User: A loop tyrosine sits amid the binding site on this target, a Knr4/Smi1-like domain-containing protein from Myxococcota. How does a 91-residue minibinder meet it?

Target: MTFNDLSELLQINPTKSFGQGVSDAEIDTASAELEVDLTGGYRLFLKRFGWGGVGSIELFGLGVDVPPYLSLTAMTRSEREEMSPALPVYLIPLMNDGGGNLYCLDSRGAGEPPVVLWDHTAGEQQEPTRVASDFTMWLAERVEREMEME

Starting binder: SGELTEEEKELLKIYEKEKEEYQKELAKVRAAISMVLQAKQMIPMLKIIMPDPKDADKIEKKLNEIKEALANEAWELQKGIRELEALIKKL

Computed backbone of the complex, before any changes:
Amino acid sequence: MTFNDLSELLQINPTKSFGQGVSDAEIDTASAELEVDLTGGYRLFLKRFGWGGVGSIELFGLGVDVPPYLSLTAMTRSEREEMSPALPVYLIPLMNDGGGNLYCLDSRGAGEPPVVLWDHTAGEQQEPTRVASDFTMWLAERVEREMEME
Amino acid sequence: SGELTEEEKELLKIYEKEKEEYQKELAKVRAAISMVLQAKQMIPMLKIIMPDPKDADKIEKKLNEIKEALANEAWELQKGIRELEALIKKL
């Protein structure tokens, strides 16, 4: 499934709630602030939607109207600097799992980052668990699960 | 040490009780979010049947605002639970 296919499915979902897309300049500012690369499907999501999701899915993002609890920059800094275990600088948080764990992009490798799970109970020395090959694949699976629970 | 003091046992009881209260409140907030999501499923029908479709848009906007307020409250409760778990772990 391509990002454009997924984007169309998101837009027709009656439980959708999104911000407004942000510019490449806004994304580059956040990238510089967080010292990470914002690429791939997640960058496309930021440009088109800014923040949000469907049903119980609520993705961190950017925009002047982003709610504080969904601000990519505020939440990343809070997890790195205020919460325990401290989020490694190579993880870009995408979404809280509902229990305090974070789905994240793992920016350590080459190419488009995979999605991993950062377990808030496992300590700073944990190796995060790989859950999907990229953002688009991960989000498509999450959306499919959300629709099946109806 | 390997065993808790009497004071640490009392703190543990307090922290666990507070954690249970946060978990109960979180469950209520999540149930309310679920009700809002169910109401949002009806928006496409409302846009068809209402005399003025803009009224359905207004309802949708209010449901989104309510969901965001509830989701922020859920996040605050989860953060509180996480802080209590950290305190318990230090005992």

Advisor: That tyrosine, Y69, lies against the binder's second helix, while the first helix covers the target's loops around T15 and G55. All structures and effects here are model-based predictions, untested by experiment. Each mutant is made from, and compared with, the best design so far, called the reference.

User: Tighter or looser binding after R82K?

Advisor: Much looser, by prediction. On the second helix, lysine keeps arginine's salt bridge to target E79 and its packing against M83 and H120, but its backbone hydrogen bond moves from target S84 to G100. Charge alone seems insufficient, and arginine's broad, branched tip may fit better.

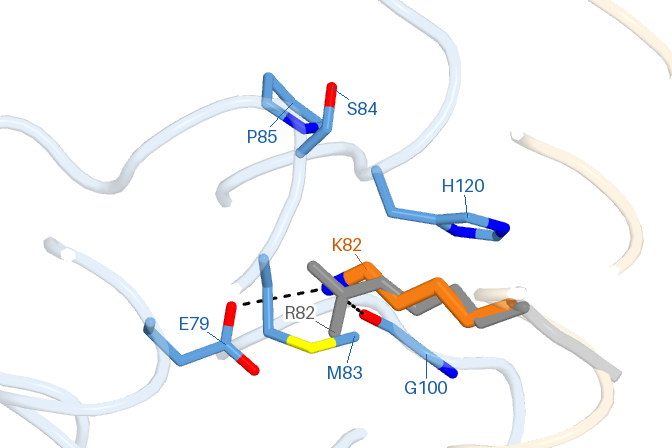
R82K, with the old side chain gray, the new one orange, and target residues including E79, S84, G100 and H120 blue. Dashes in these pictures mark polar contacts in a single prediction; the text counts only contacts that most of the models share.

User: Does the L37E mutant bind more tightly than the reference?

Advisor: No, far less tightly in the model. L37, on the first helix, rests against target T15 and G55, whereas the mutant has no reliable placement. Burying a charge against these loops is probably costly.

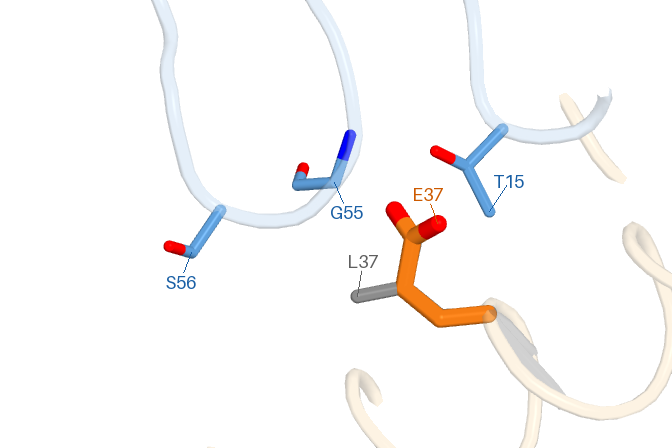
L37E overlaid on the reference pose, beside target T15, G55 and S56.

User: Does W75K reduce binding?

Advisor: Yes, predicted binding drops sharply. The second helix's tryptophan lies against target Y69 and M75, and with lysine the docking becomes uncertain. A thin, charged chain likely cannot replace that broad aromatic face.

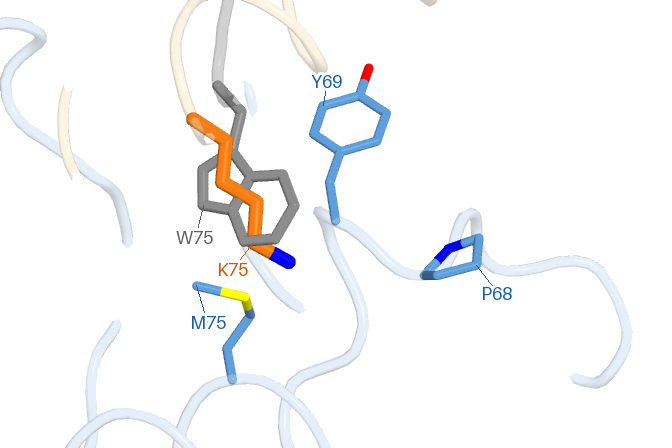
W75K beside target P68, Y69 and M75.

User: Is the A71Y mutant worse at binding than the reference?

Advisor: Yes, it is computed to be far worse. Binder A71 sits directly against target Y69, and no convincing complex emerges with tyrosine. There is probably no room for another ring.

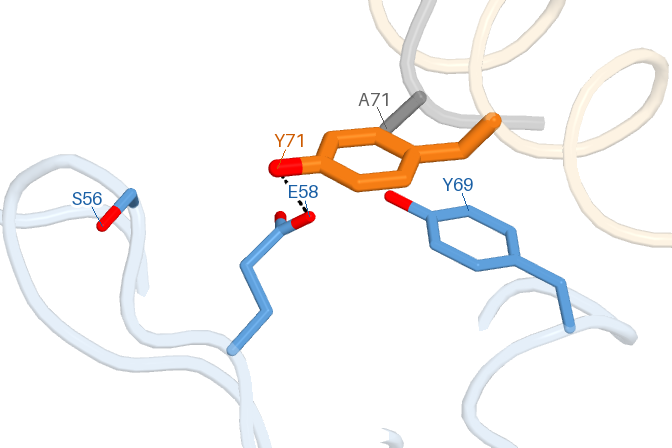
A71Y with target S56, E58 and Y69.

User: Tighter or looser after K40H?

Advisor: Far looser, the model suggests. From the first helix, K40 leans on target T15 and hydrogen-bonds to the backbone of T15 and K16. The mutant cannot be placed with confidence, perhaps because histidine is too short and mostly uncharged.

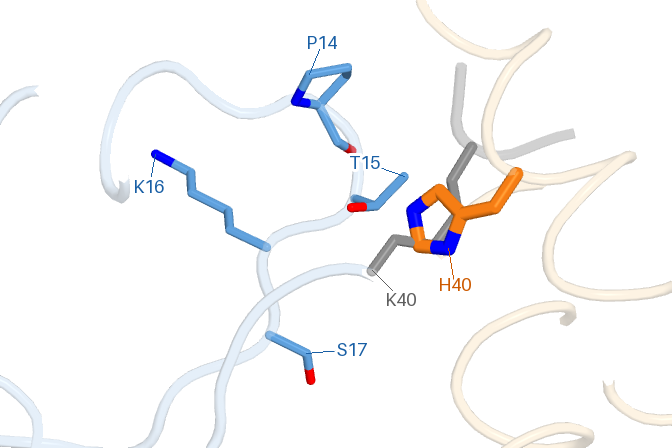
K40H beside target residues P14 to S17.

User: Does L37M make the binder hold more tightly?

Advisor: No, its predicted hold is weaker. Methionine keeps the contact with target G55 but loses T15, and binder K40 loses its packing and hydrogen bonds on that same loop. Leucine's branched shape may help seat its neighbor.

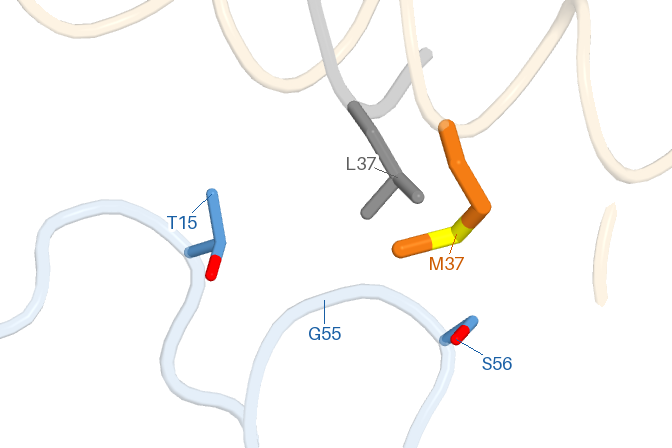
L37M with target T15, G55 and S56.

User: Does E85A reduce binding?

Advisor: Yes, it reduces modelled binding. E85, late in the second helix, hydrogen-bonds to target H120. Alanine cannot, and it touches target E82 instead, with the binder sitting differently. The lost bond may have helped set the orientation.

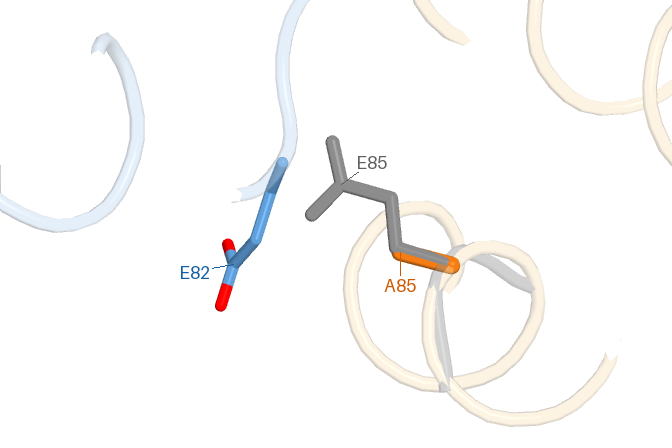
E85A beside target E82, with the reference binder overlaid on the new pose.

User: Is E85R worse at binding than the reference?

Advisor: Yes, much worse by prediction. Arginine replaces the acidic partner of target H120 with a long, positive side chain, and no dependable arrangement results. The reversed charge, the added length or both could be responsible.

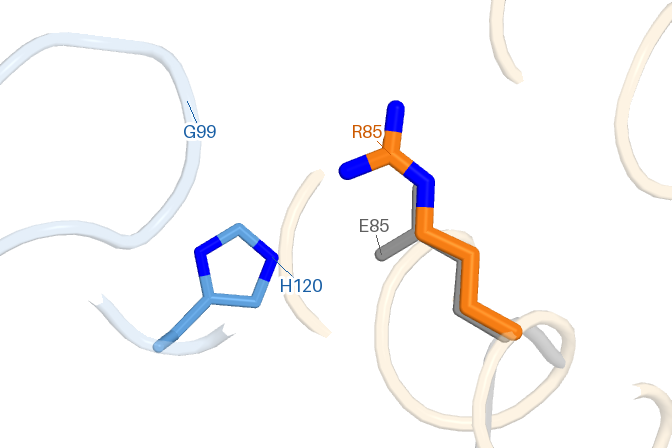
E85R overlaid on the reference pose, near target G99 and H120.

User: Tighter or looser with E85Y?

Advisor: Much looser binding is expected. Glutamate's bond to target H120 gives way to an uncertain docking. Tyrosine is neutral, so the trouble at this position seems to extend beyond positive charge, possibly to bulk or the missing carboxylate.

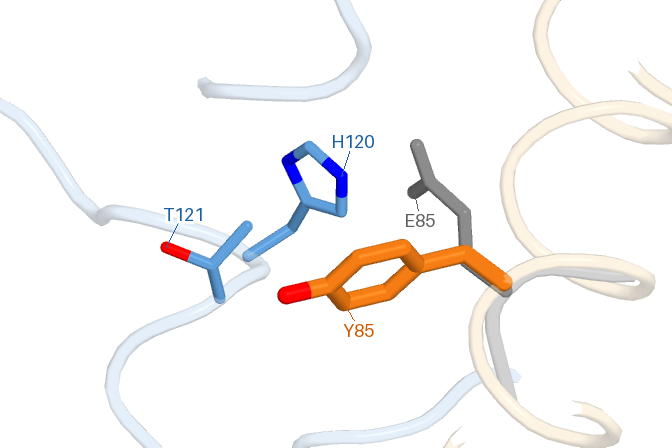
E85Y overlaid on the reference pose, near target H120 and T121.

User: Does the P51E mutant bind more tightly than the reference?

Advisor: No, about as tightly in the model, so it is not kept. Neither residue in this binder loop contacts the target consistently. Elsewhere, binder L37 trades target T15 for S56, and binder K40 loses its bond to target K16, apparently at little net cost.

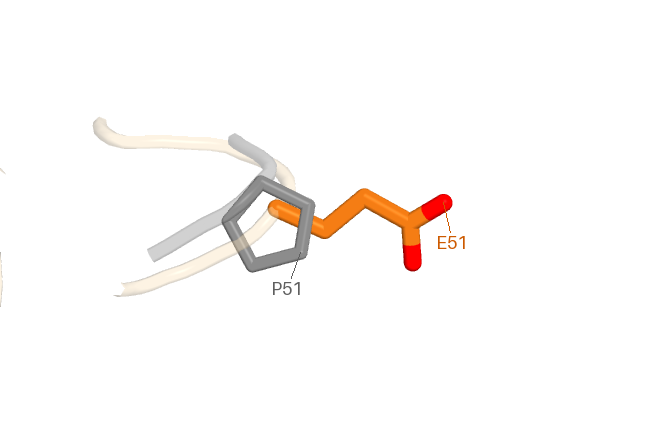
P51E, with the reference binder overlaid on the new pose and no target residue near enough to draw.

User: Does W75D reduce binding?

Advisor: Yes, a large reduction is predicted. Aspartate offers little surface to cover target Y69 and M75 as tryptophan does, and the binder finds no clear position. As with lysine, a charged group seems ill suited to this hydrophobic patch.

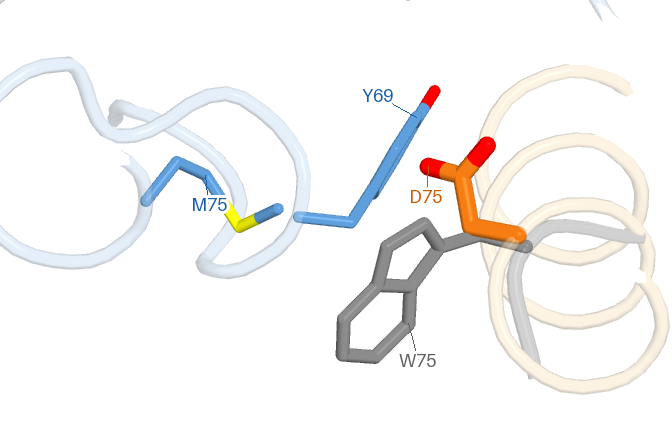
W75D overlaid on the reference pose, beside target Y69 and M75.

User: Is the K40E mutant a worse binder than the reference?

Advisor: Yes, far worse as modelled. Lysine donates hydrogen bonds to the backbone of target T15 and K16, which glutamate cannot do. That may be why the mutant lacks a trustworthy fit.

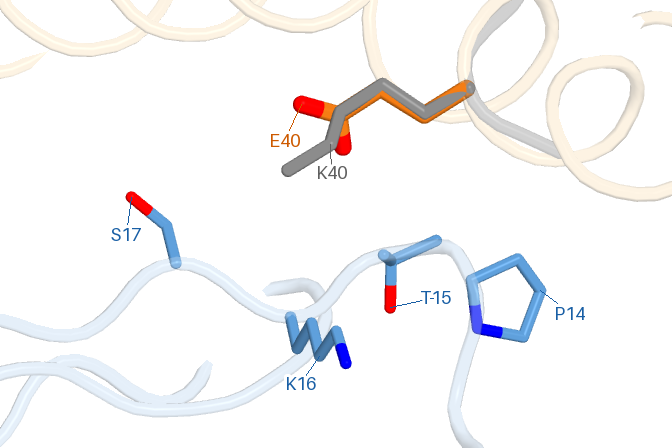
K40E overlaid on the reference pose, beside target P14 to S17.

User: Tighter or looser after E85K?

Advisor: Far looser, according to the prediction. With lysine replacing the glutamate that bonds to target H120, the binding geometry is unresolved. Taken with alanine, arginine and tyrosine, this suggests a preference for an acidic hydrogen-bond acceptor.

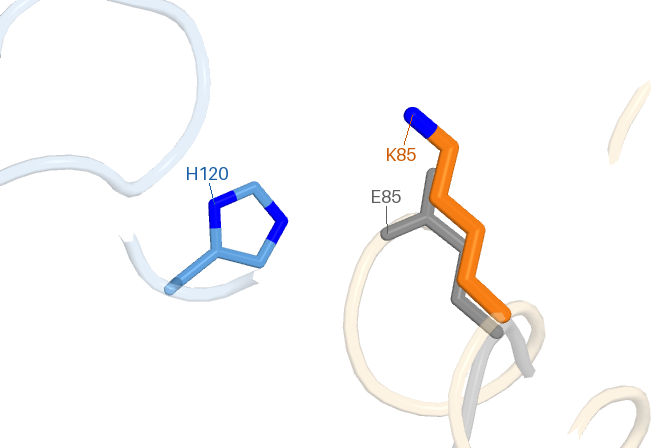
E85K overlaid on the reference pose, near target H120.

User: Does K40S give tighter binding than the reference?

Advisor: No, computed binding is much weaker. Serine can donate a hydrogen bond but probably cannot reach the backbone of target T15 and K16, and the binder's placement becomes doubtful. Like histidine and glutamate, it lacks lysine's combination of length and positive charge.

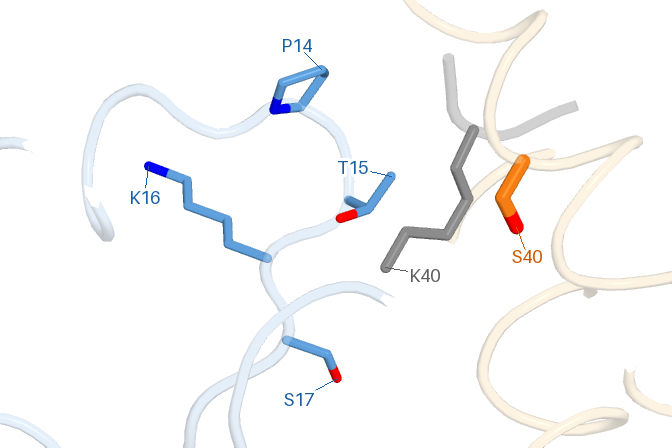
K40S with target P14 to S17.

User: Does E83K reduce binding?

Advisor: No, it increases predicted binding, and this mutant becomes the reference. Glutamate at this second-helix position has no lasting target contact, and lysine only grazes target M83, so contacts explain little. A positive charge may better suit the nearby acidic target residues E79 and E82.

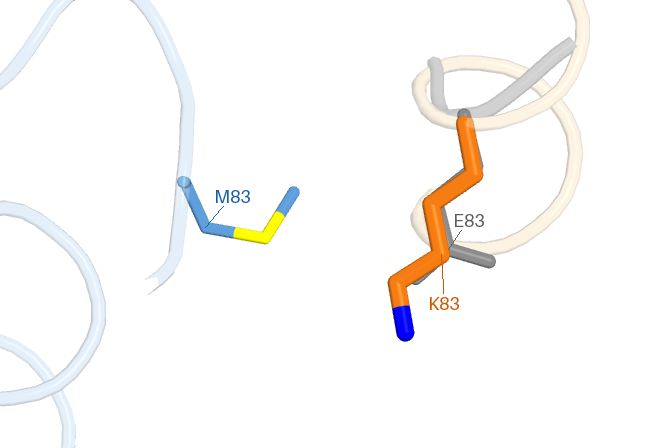
E83K beside target M83.

User: Is the A71G mutant worse at binding than this new reference?

Advisor: No, it is predicted to be better, and A71G joins E83K in the reference. Glycine only brushes target Y69, where alanine presses against it. Meanwhile, binder N72 gains packing against target P68 and a hydrogen bond to the Y69 backbone, and binder E68 regains its starting contact with target P67. Removing the methyl group plausibly lets the helix settle closer, which also fits the result with bulky tyrosine.

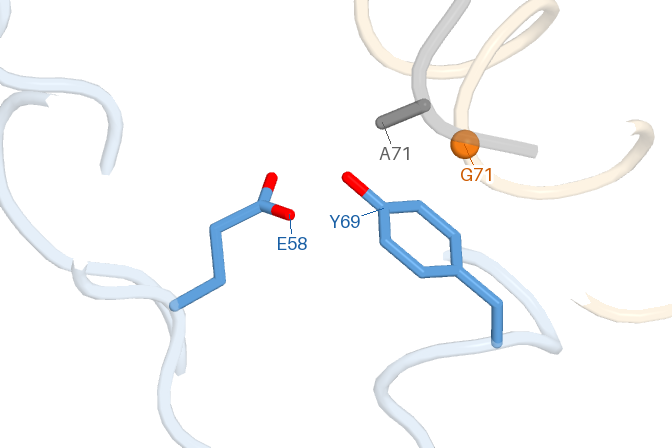
A71G with target E58 and Y69.

User: Tighter or looser after Q41R?

Advisor: Neither, really, in the model, so the reference stands. On the first helix, arginine keeps glutamine's contact with target T15 and adds a salt bridge to target E150. That residue ends the chain, where mobility and water may make an ion pair worth little.

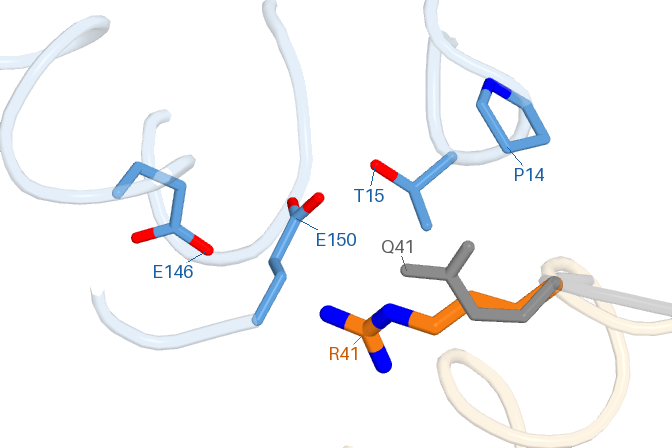
Q41R with target P14, T15, E146 and E150.

User: Which design ranks highest overall?

Advisor: The one carrying E83K+A71G, which has a confidently modelled interface and is predicted to bind far better than the start.

Its sequence: SGELTEEEKELLKIYEKEKEEYQKELAKVRAAISMVLQAKQMIPMLKIIMPDPKDADKIEKKLNEIKEALGNEAWELQKGIRKLEALIKKL

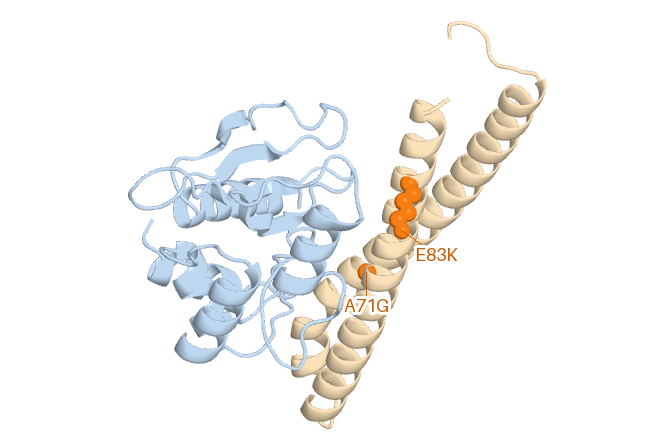
The whole complex, with the target pale blue, the binder pale orange and E83K+A71G as orange spheres.

User: What does this target want from a binder?

Advisor: On the binder's first helix, the predictions favor a branched, hydrophobic L37 against target T15 and G55, and a long, positive K40 reaching the backbone of target T15 and K16.

On the second helix, they favor a tiny G71, which seems to let N72 reach the target's backbone, and a broad aromatic W75 over target P68, Y69 and M75. Further along, they prefer arginine at 82, linking target E79, M83, S84 and H120, and lysine at 83, which forms a salt bridge with target E82 in the final complex. Glutamate at binder position 85 beats every replacement tried, although its bond to target H120 is not among the final contacts.

They disfavor charge at binder positions 37 and 75, bulk at 71, and even the conservative-looking L37M and R82K.